The starting design is a nanobody (VHH) that lies against an NHL repeat containing protein from Burkholderiaceae, using its framework as well as all three CDR loops.

Target sequence: MRWLRGSFWRLRPPLRVVGVTDGKNVVPPGSLLVINPQGGLVTELKDQRLLDGHWDLTVIDGGRFARVFVSDVLNGKVARIDLSIGANGVQMLPGSTIIASGYLHRTDPAALVVGPTGLAYDPTHDVLYVASTGDNAVFAIYGAASANHDGGVGRMIYHDNKHLHGPLVLALAPNGHLVTANGDAVNPDPNQPSEIVEFTVDGQFVAQLQVDPAPRSAFGLAFDLDSNRHLQFTAVDDAINTATVWTLRTNNR

Starting nanobody: QVQLVESGGGLVQAGGSLRLSCAASGFDISNAILAWYRQAPGKEREWVAAINGDGGSTRYADSVKGRFTISRDNAKNTVYLQMNSLKPEDTAVYYCNVNDGSGSRPPREYWGQGTQVTVSA

Structure prediction before any mutation:
């Protein structure tokens, strides 16, 4: 199961945004697809400046307006795509812009992923967290939803060569901690392959969990609620093509 | 105790060159991510160039690629920005930036006070 690159997010009415490549792992400039609940294509958003080799996205759904943050892994940038949503469909607004740049990256789409990858947004504080695989660090972009310029990499909030080994996906847990999966392409440790790392937004390591003894196996992370409103955490093991789901009673950590 | 001191700014004619230096004291830059930023009057600060610790990987803003070169001398604890083919639009205060995040301790960020670069037509 491979859902790391095609992250879904709900829009209003219940639309989804999907980042796509051509499916052959040779990446032309990508696009974002807007999809209705029946799986029908509503529109395709293209922009060679803003959507160039994107890896992850996250969405602020404001109903008639939305903001989509996109990590442009091949260019070392993060874009915000501003959308209007109405009876005439979904349109990209002129306020769409690059809000961060300067992350270490490789332009070759056939190479191992080295660049800005996982994104996690904190709507309470208006903070976008960015995993930078190449920099082996996590950064924060403050005021991301309202940013009108490129602020560089933002502020480094976590850089821990003992526990980070090329962070890929990034998720914000309900307890306010960040969780990332090591891709093992940068700063590898043969004794600590394929680990999930939990840390605080002020830079403190909390915990780690090995997903698989094989390197480069940990790829996808998600938090969700089951039908009984129990918190679920999902991690993808790409080495054995499985997903493990943990169900948590409460998030008191 | 951590101090970053920029130098090498000044007035230069378009097409000319300048070399900026940023000398660090109070910590070792060898594993730090080093960057240059600039801020023109009435504009927001913008990223210019960065160089990582191990391996010394570099990257540049599109507006300066091919004209500017970032480098480091770990023995002198100093980062440089060589600026060639200068244009009036390069006029700004240039700031040295360090992200010092070695080990498992929380990262620290430091800024210099800036050095003025003025490019006349």
């Amino acid at each position: 199961m491979r859902w790391l690159r095609g992250s879904f997010w709900r829009l209003r009415p219940p639309l989804r945004v999907v980042g796509v490549t051509d499916g052959k792992n040779v990446v032309p400039p990508g696009s974002l697809l807007v999809i209705n609940p029946q799986g029908g294509l509503v529109t395709e958003l293209k922009d060679q400046r803003l959507l160039d080799g994107h890896w992850d996205l996250t969405v602020i759904d404001g109903g008639r307006f939305a903001r989509v943050f996109v990590s442009d892994v091949l260019n070392g940038k993060v874009a915000r795509i501003d959308l209007s949503i109405g009876a005439n469909g979904v349109q990209m607004l002129p306020g769409s812009t690059i809000i961060a740049s300067g992350y270490l990256h490789r332009t070759d789409p056939a190479a191992l992923v080295v660049g800005p990858t996982g994104l996690a947004y904190d709507p309470t504080h208006d903070v976008l967290y960015v995993a930078s695989t190449g920099d082996n660090a996590v950064f924060a972009i403050y005021g991301a939803a309202s940013a009108n310029h490129d602020g560089g990499v933002g502020r480094m909030i976590y850089h821990d060569n003992k526990h980070l080994h090329g962070p890929l996906v990034l998720a914000l847990a309900p307890n306010g901690h960040l969780v990332t999966a090591n891709g093992d392409a940068v700063n590898p440790d043969p004794n600590q392959p394929s680990e999930i790392v939990e840390f605080t937004v002020d830079g403190q390591f909390v915990a780690q969990l090995q997903v698989d003894p094989a390197p480069r196996s940990a790829f996808g992370l998600a938090f969700d609620l089951d039908s009984n409103r129990h918190l679920q955490f999902t991690a993808v093991d790409d080495a054995i093509n499985t997903a493990t789901v943990w169900t948590l009673r409460t998030n008191n950590r | 105790q951590v101090q970053l001191v920029e130098s090498g700014g000044g007035l230069v004619q378009a097409g000319g060159s300048l070399r900026l230096s940023c000398a660090a004291s109070g910590f070792d830059i060898s594993n730090a991510i080093l960057a240059w930023y600039r801020q023109a009057p009435g504009k927001e600060r913008e990223w210019v160039a960065a160089i990582n610790g191990d391996g010394g990987s570099t990257r540049y803003a599109d507006s300066v690629k091919g004209r500017f070169t970032i480098s480091r001398d770990n023995a002198k604890n100093t980062v440089y920005l060589q600026m060639n083919s200068l244009k009036p639009e390069d006029t700004a205060v240039y700031y040295c930036n360090v992200n010092d995040g070695s080990g498992s301790r929380p990262p620290r960020e430091y800024w210099g006070q800036g050095t003025q670069v003025t490019v006349s037509a």

Every structure and outcome here comes from computer predictions evaluated at the interface, not from measurement. Residues are numbered sequentially along each chain, without an antibody numbering scheme.

In the binder's CDR2, R59 forms a salt bridge with target D135, N52 hydrogen-bonds to that same aspartate, and S57 rests against target L104. Binder I33 in CDR1 joins N99 and P107 in CDR3 around target M156. From the framework, Y37, E44 and W47 meet target G152, H149 and S101–G102, respectively, while D62 pairs with target K77.

## Design 1: G101A

What does adding a methyl group in CDR3, with G101A, do to the starting design?

Result: Predicted binding is weaker. The glycine only grazes target M156 and H159, whereas alanine sits against M156 and I157, and binder P107 gains a backbone hydrogen bond to target R155. These added contacts do not explain the decline. The starting design remains the current lead.

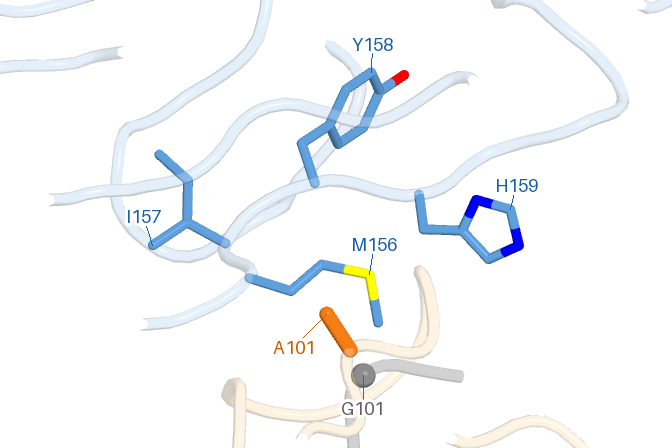
G101A near target M156, I157 and H159, with the old binder laid onto the new pose (old side chain gray, new one orange, target residues blue). Throughout, dashed lines are the polar contacts of just the one model drawn; the discussion ignores those that don't recur across predictions.

## Design 2: G55Y

How does the binder respond when G55Y puts an aromatic side chain into CDR2?

Result: It ranks far better and becomes the current lead. Glycine has no consistent partner, while tyrosine reaches far enough to hydrogen-bond with target N161. In CDR3, G101 gains a backbone-to-backbone hydrogen bond with target H159 and P107 meets target D202, so the benefit may extend beyond the tyrosine's own contact.

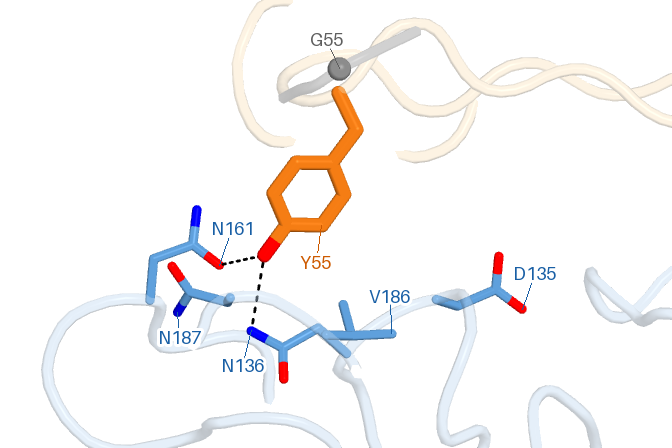
G55Y near target N136, N161 and V186, with the old binder laid onto the new pose.

## Design 3: G101V/P106R/P107A

What happens when G101V/P106R/P107A replaces a glycine and two prolines in CDR3?

Result: Predicted affinity falls sharply. In the current lead, G101 bonds with the backbone of target H159, P106 brushes target D202, and P107 lies against target I157 and D202. The variant cannot be placed reliably on the target. An altered loop shape is plausible, but no single replacement can be blamed.

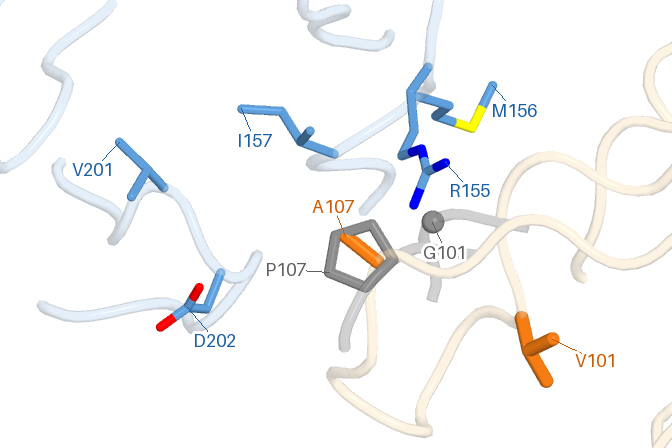
P107A and G101V beside target R155, M156, I157 and D202.

## Design 4: E109Q

Does removing a negative charge from CDR3, through E109Q, matter?

Result: The design is expected to be a much weaker binder. Glutamate lightly touches target G154 and R155, and glutamine keeps only the touch on G154. Such faint contacts explain little, although lost attraction to the positively charged R155 may contribute.

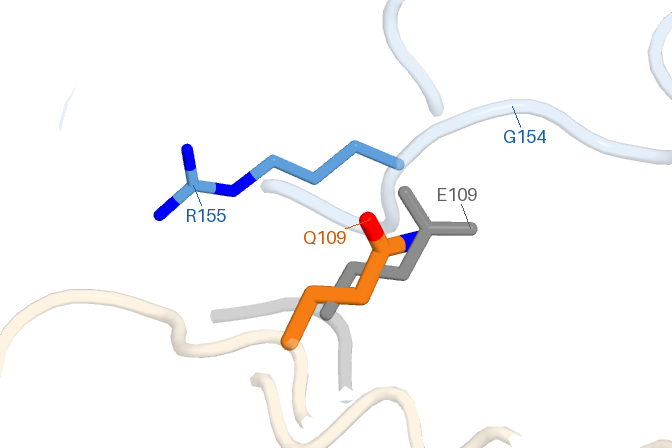
E109Q beside target G154 and R155.

## Design 5: N52Y

What follows when N52Y exchanges a small CDR2 amide for an aromatic ring?

Result: This design ranks far worse. Asparagine hydrogen-bonds to target D135, while the tyrosine variant has no dependable modelled position. The ring may be too large for this site.

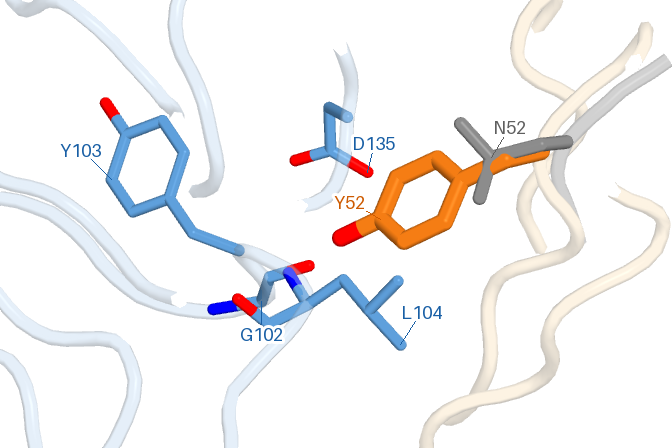
N52Y near target L104 and D135, with the variant laid onto the earlier design's pose.

## Design 6: P107I

How does a branched hydrophobic residue compare with proline in the CDR3 replacement P107I?

Result: Predicted binding is much weaker. Proline contacts target I157 and D202. Isoleucine lies along target M156, I157 and Y158 and makes a backbone hydrogen bond to R155, but the D202 contact disappears, as does the bond between binder G101 and target H159. The bulkier residue may seat the loop less favorably.

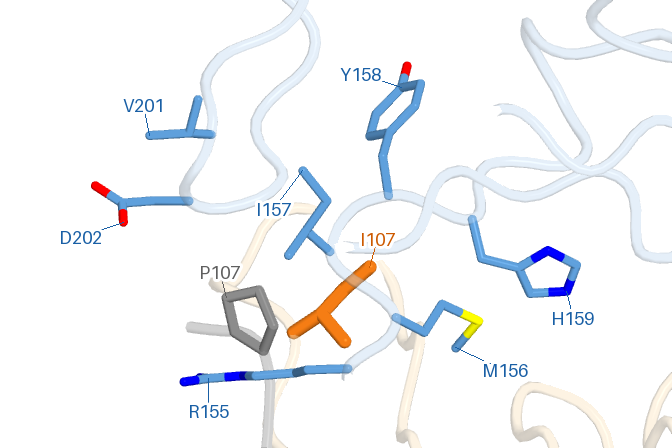
P107I among target R155, M156, I157, Y158 and D202.

## Design 7: N52L

And N52L, which makes this CDR2 position nonpolar with a modest increase in size?

Result: Predicted affinity drops steeply. Leucine's side chain cannot reproduce asparagine's hydrogen bond to target D135, and no trustworthy pose emerges. Together with N52Y, this suggests that larger, more hydrophobic residues fit poorly beside that aspartate.

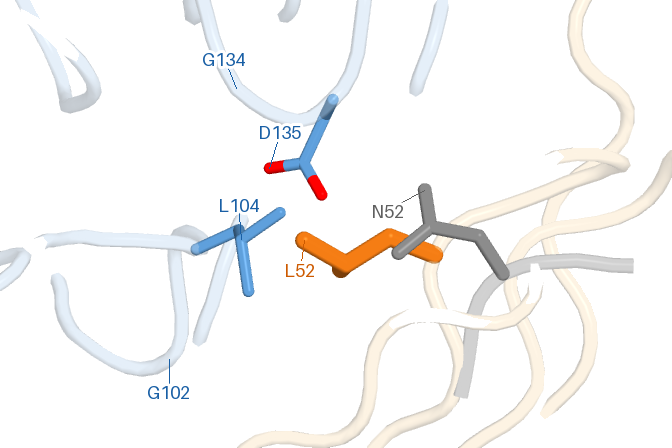
N52L near target L104, G134 and D135, with the variant laid onto the earlier design's pose.

## Design 8: Y55W

What does the larger ring system of Y55W do in CDR2?

Result: The ranking is about the same. Tryptophan gives up tyrosine's hydrogen bond to target N161 and instead leans on target N136 and V186. The packing apparently offsets the lost bond, and the current lead keeps Y55.

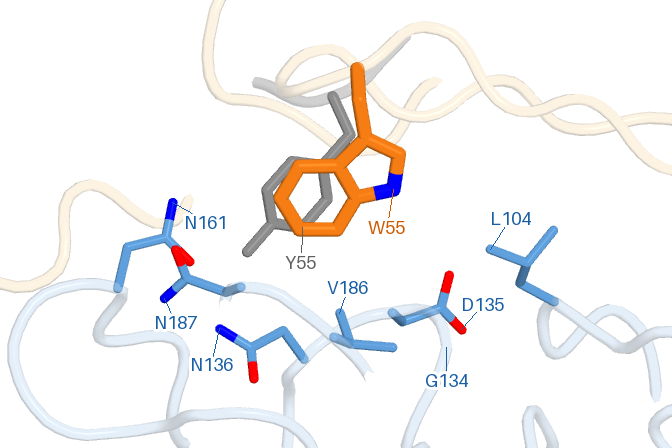
Y55W beside target N136, N161 and V186.

## Design 9: Y55K/D100Y/P107A

How does Y55K/D100Y/P107A fare, changing CDR2 and CDR3 together?

Result: Predicted binding is stronger, and all three replacements enter the current lead. K55 loses the bond to target N161 and finds no stable partner. Y100, like the aspartate before it, only skims target M156. A107 contacts target M156 and I157, where proline meets I157 and D202.

Elsewhere, binder I33 leaves target M156, and binder N99 and G101 lose their hydrogen bonds to the backbone of target G154 and H159. The contacts do not account for the gain, and no one replacement can take the credit.

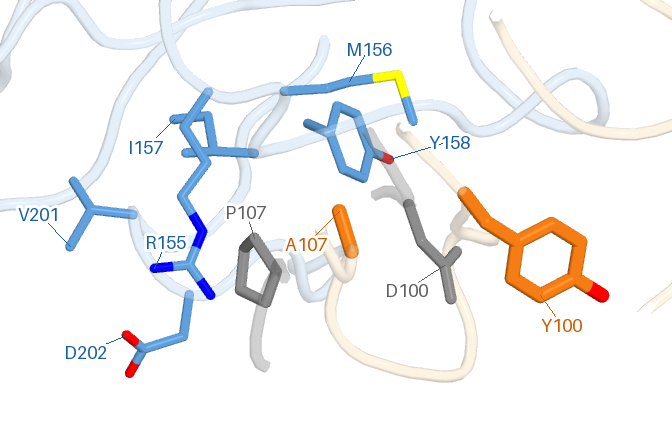
P107A and D100Y near target M156, I157 and D202.

## Design 10: I33F

What comes of I33F, which swaps an aliphatic side chain for an aromatic one in CDR1?

Result: Predicted affinity rises, making this the current lead. Isoleucine rests against the charged target D135, whereas phenylalanine settles against target F139, V153 and M156. That hydrophobic patch is probably a better match for a nonpolar side chain.

Other binder residues adjust too. Y37 gains a hydrogen bond to the backbone of target G151, D54 gains one to target H159, and W47 reaches target G152. Meanwhile R59 leaves target L104, N99 loses a bond to the backbone of target M156, and N52 loses its bond to target D135, which therefore seems dispensable in this setting.

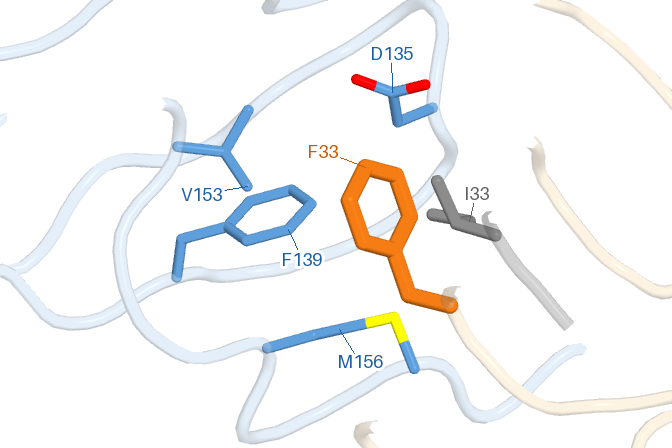
I33F beside target D135, F139, V153 and M156.

## Design 11: S57G/N99S/G103Q

What if S57G/N99S/G103Q trims a side chain in each of CDR2 and CDR3 and adds one at a CDR3 glycine?

Result: A much weaker binder is expected. G57 retains little of serine's contact with target L104. S99 keeps asparagine's contact with target R155 but trades packing against M156 for a hydrogen bond to its backbone. Q103 loses glycine's backbone bond with target F205 and only brushes that region, while binder P106 leaves target Q204. This design alone cannot separate the effects.

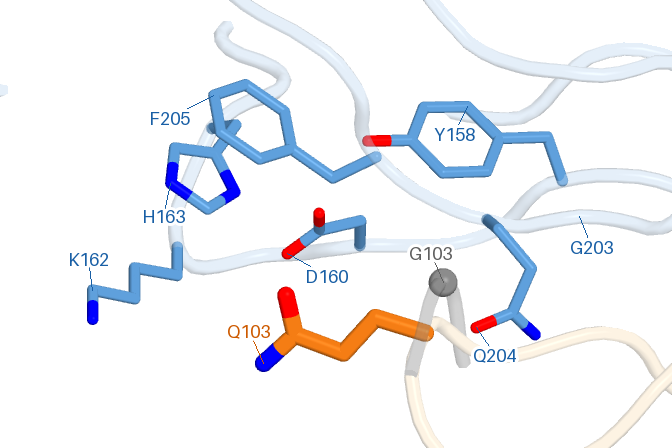
G103Q near target D160, G203, Q204 and F205.

## Design 12: N99S

What does N99S do by itself?

Result: Predicted affinity is essentially unchanged, and the current lead keeps N99. Asparagine lies against target R155 and M156, while serine contacts M156 and hydrogen-bonds to its backbone. The previous decline therefore probably involves S57G, G103Q or the combination of replacements.

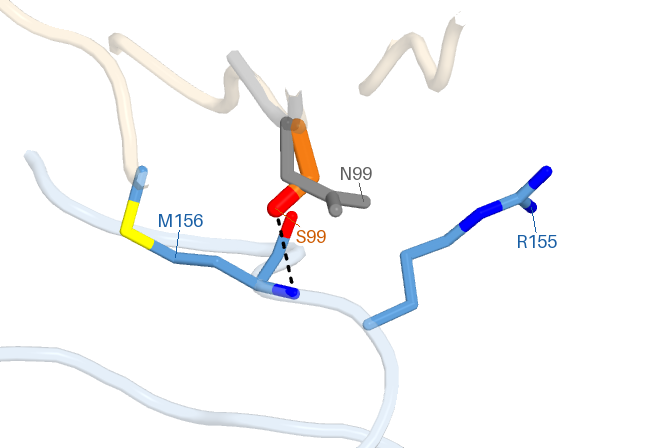
N99S beside target R155 and M156.

## Design 13: G101A

How does the CDR3 replacement G101A behave in the current lead?

Result: It ranks about level, so glycine stays. In this setting both residues form the backbone bond with target H159. Alanine adds contact with target M156, I157 and Y158, but binder Y37 loses its bond to target G151 and N99 parts from target R155, perhaps cancelling the benefit. The same replacement ranks worse in the starting design, so its effect depends on the surrounding sequence.

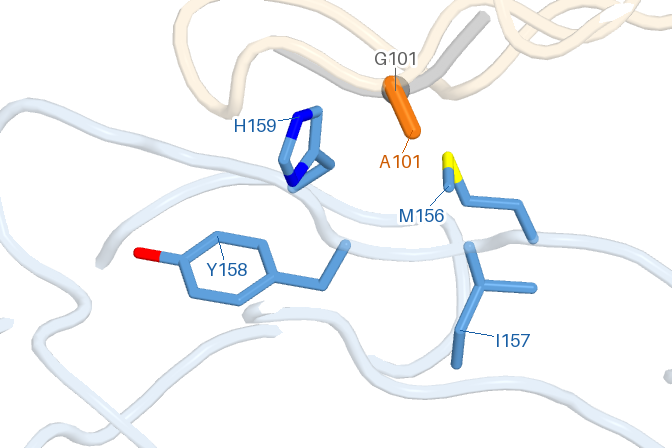
G101A beside target M156, I157, Y158 and H159.

## Design 14: R59K

What happens when R59K exchanges one positive CDR2 side chain for another?

Result: Predicted binding is far weaker. Arginine lies against target G102, hydrogen-bonds to its backbone and forms the salt bridge with target D135. With lysine, the binder's placement becomes uncertain. Charge alone seems insufficient, perhaps because arginine's broad guanidinium group can engage both partners at once.

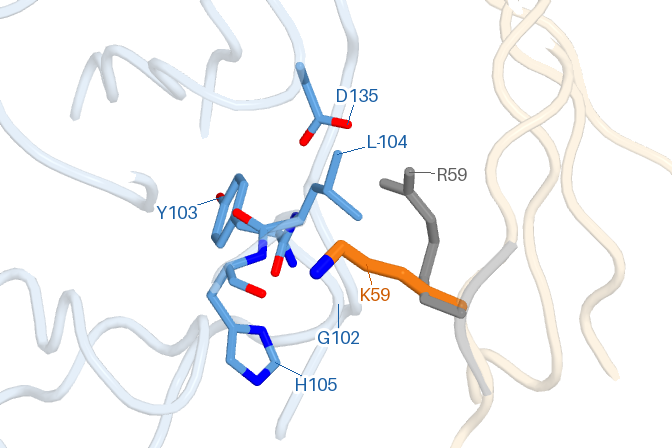
R59K near target G102 and D135, with the variant laid onto the earlier design's pose.

## The final design and what the predictions favor

The best design overall is design 10, which carries I33F/G55K/D100Y/P107A relative to the start. It ranks far better than the starting nanobody, and its interface is predicted with confidence.

Final sequence: QVQLVESGGGLVQAGGSLRLSCAASGFDISNAFLAWYRQAPGKEREWVAAINGDKGSTRYADSVKGRFTISRDNAKNTVYLQMNSLKPEDTAVYYCNVNYGSGSRPAREYWGQGTQVTVSA

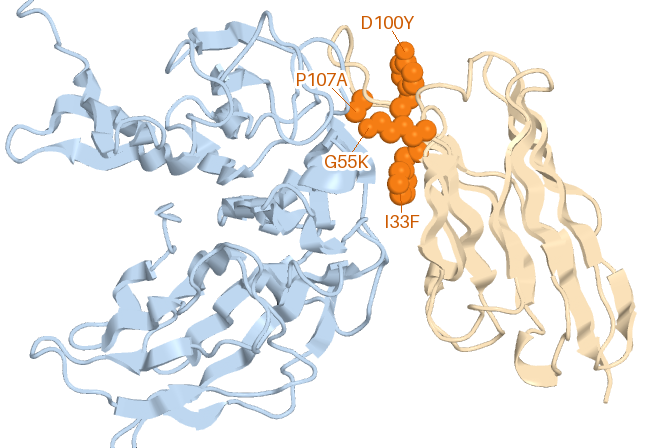
The whole final complex, with the target pale blue, the binder pale orange and side chains that differ from the start as orange spheres.

The predictions favor phenylalanine at binder position 33, facing the target's hydrophobic F139, V153 and M156, and arginine at 59, spanning target G102 and D135. Binder D54 hydrogen-bonds to target H159 and N161, and framework Y37, E44 and W47 broaden the interface, though none of these four is varied.

In CDR3, the favored design uses small residues that bond through their backbones: G101 to target H159, G103 to F205, and A107 to R155 and D202. Glutamate is preferred over glutamine at 109, beside target R155. There is more latitude at binder 99, which accepts serine, and at 55, where tyrosine far outranks glycine and tryptophan does about as well as tyrosine. K55, Y100 and A107 are supported only as a set.

The predictions argue against tyrosine or leucine at 52, lysine at 59 and isoleucine at 107. Larger side chains at 101 and 103 also warrant caution, although that evidence comes only from combined replacements.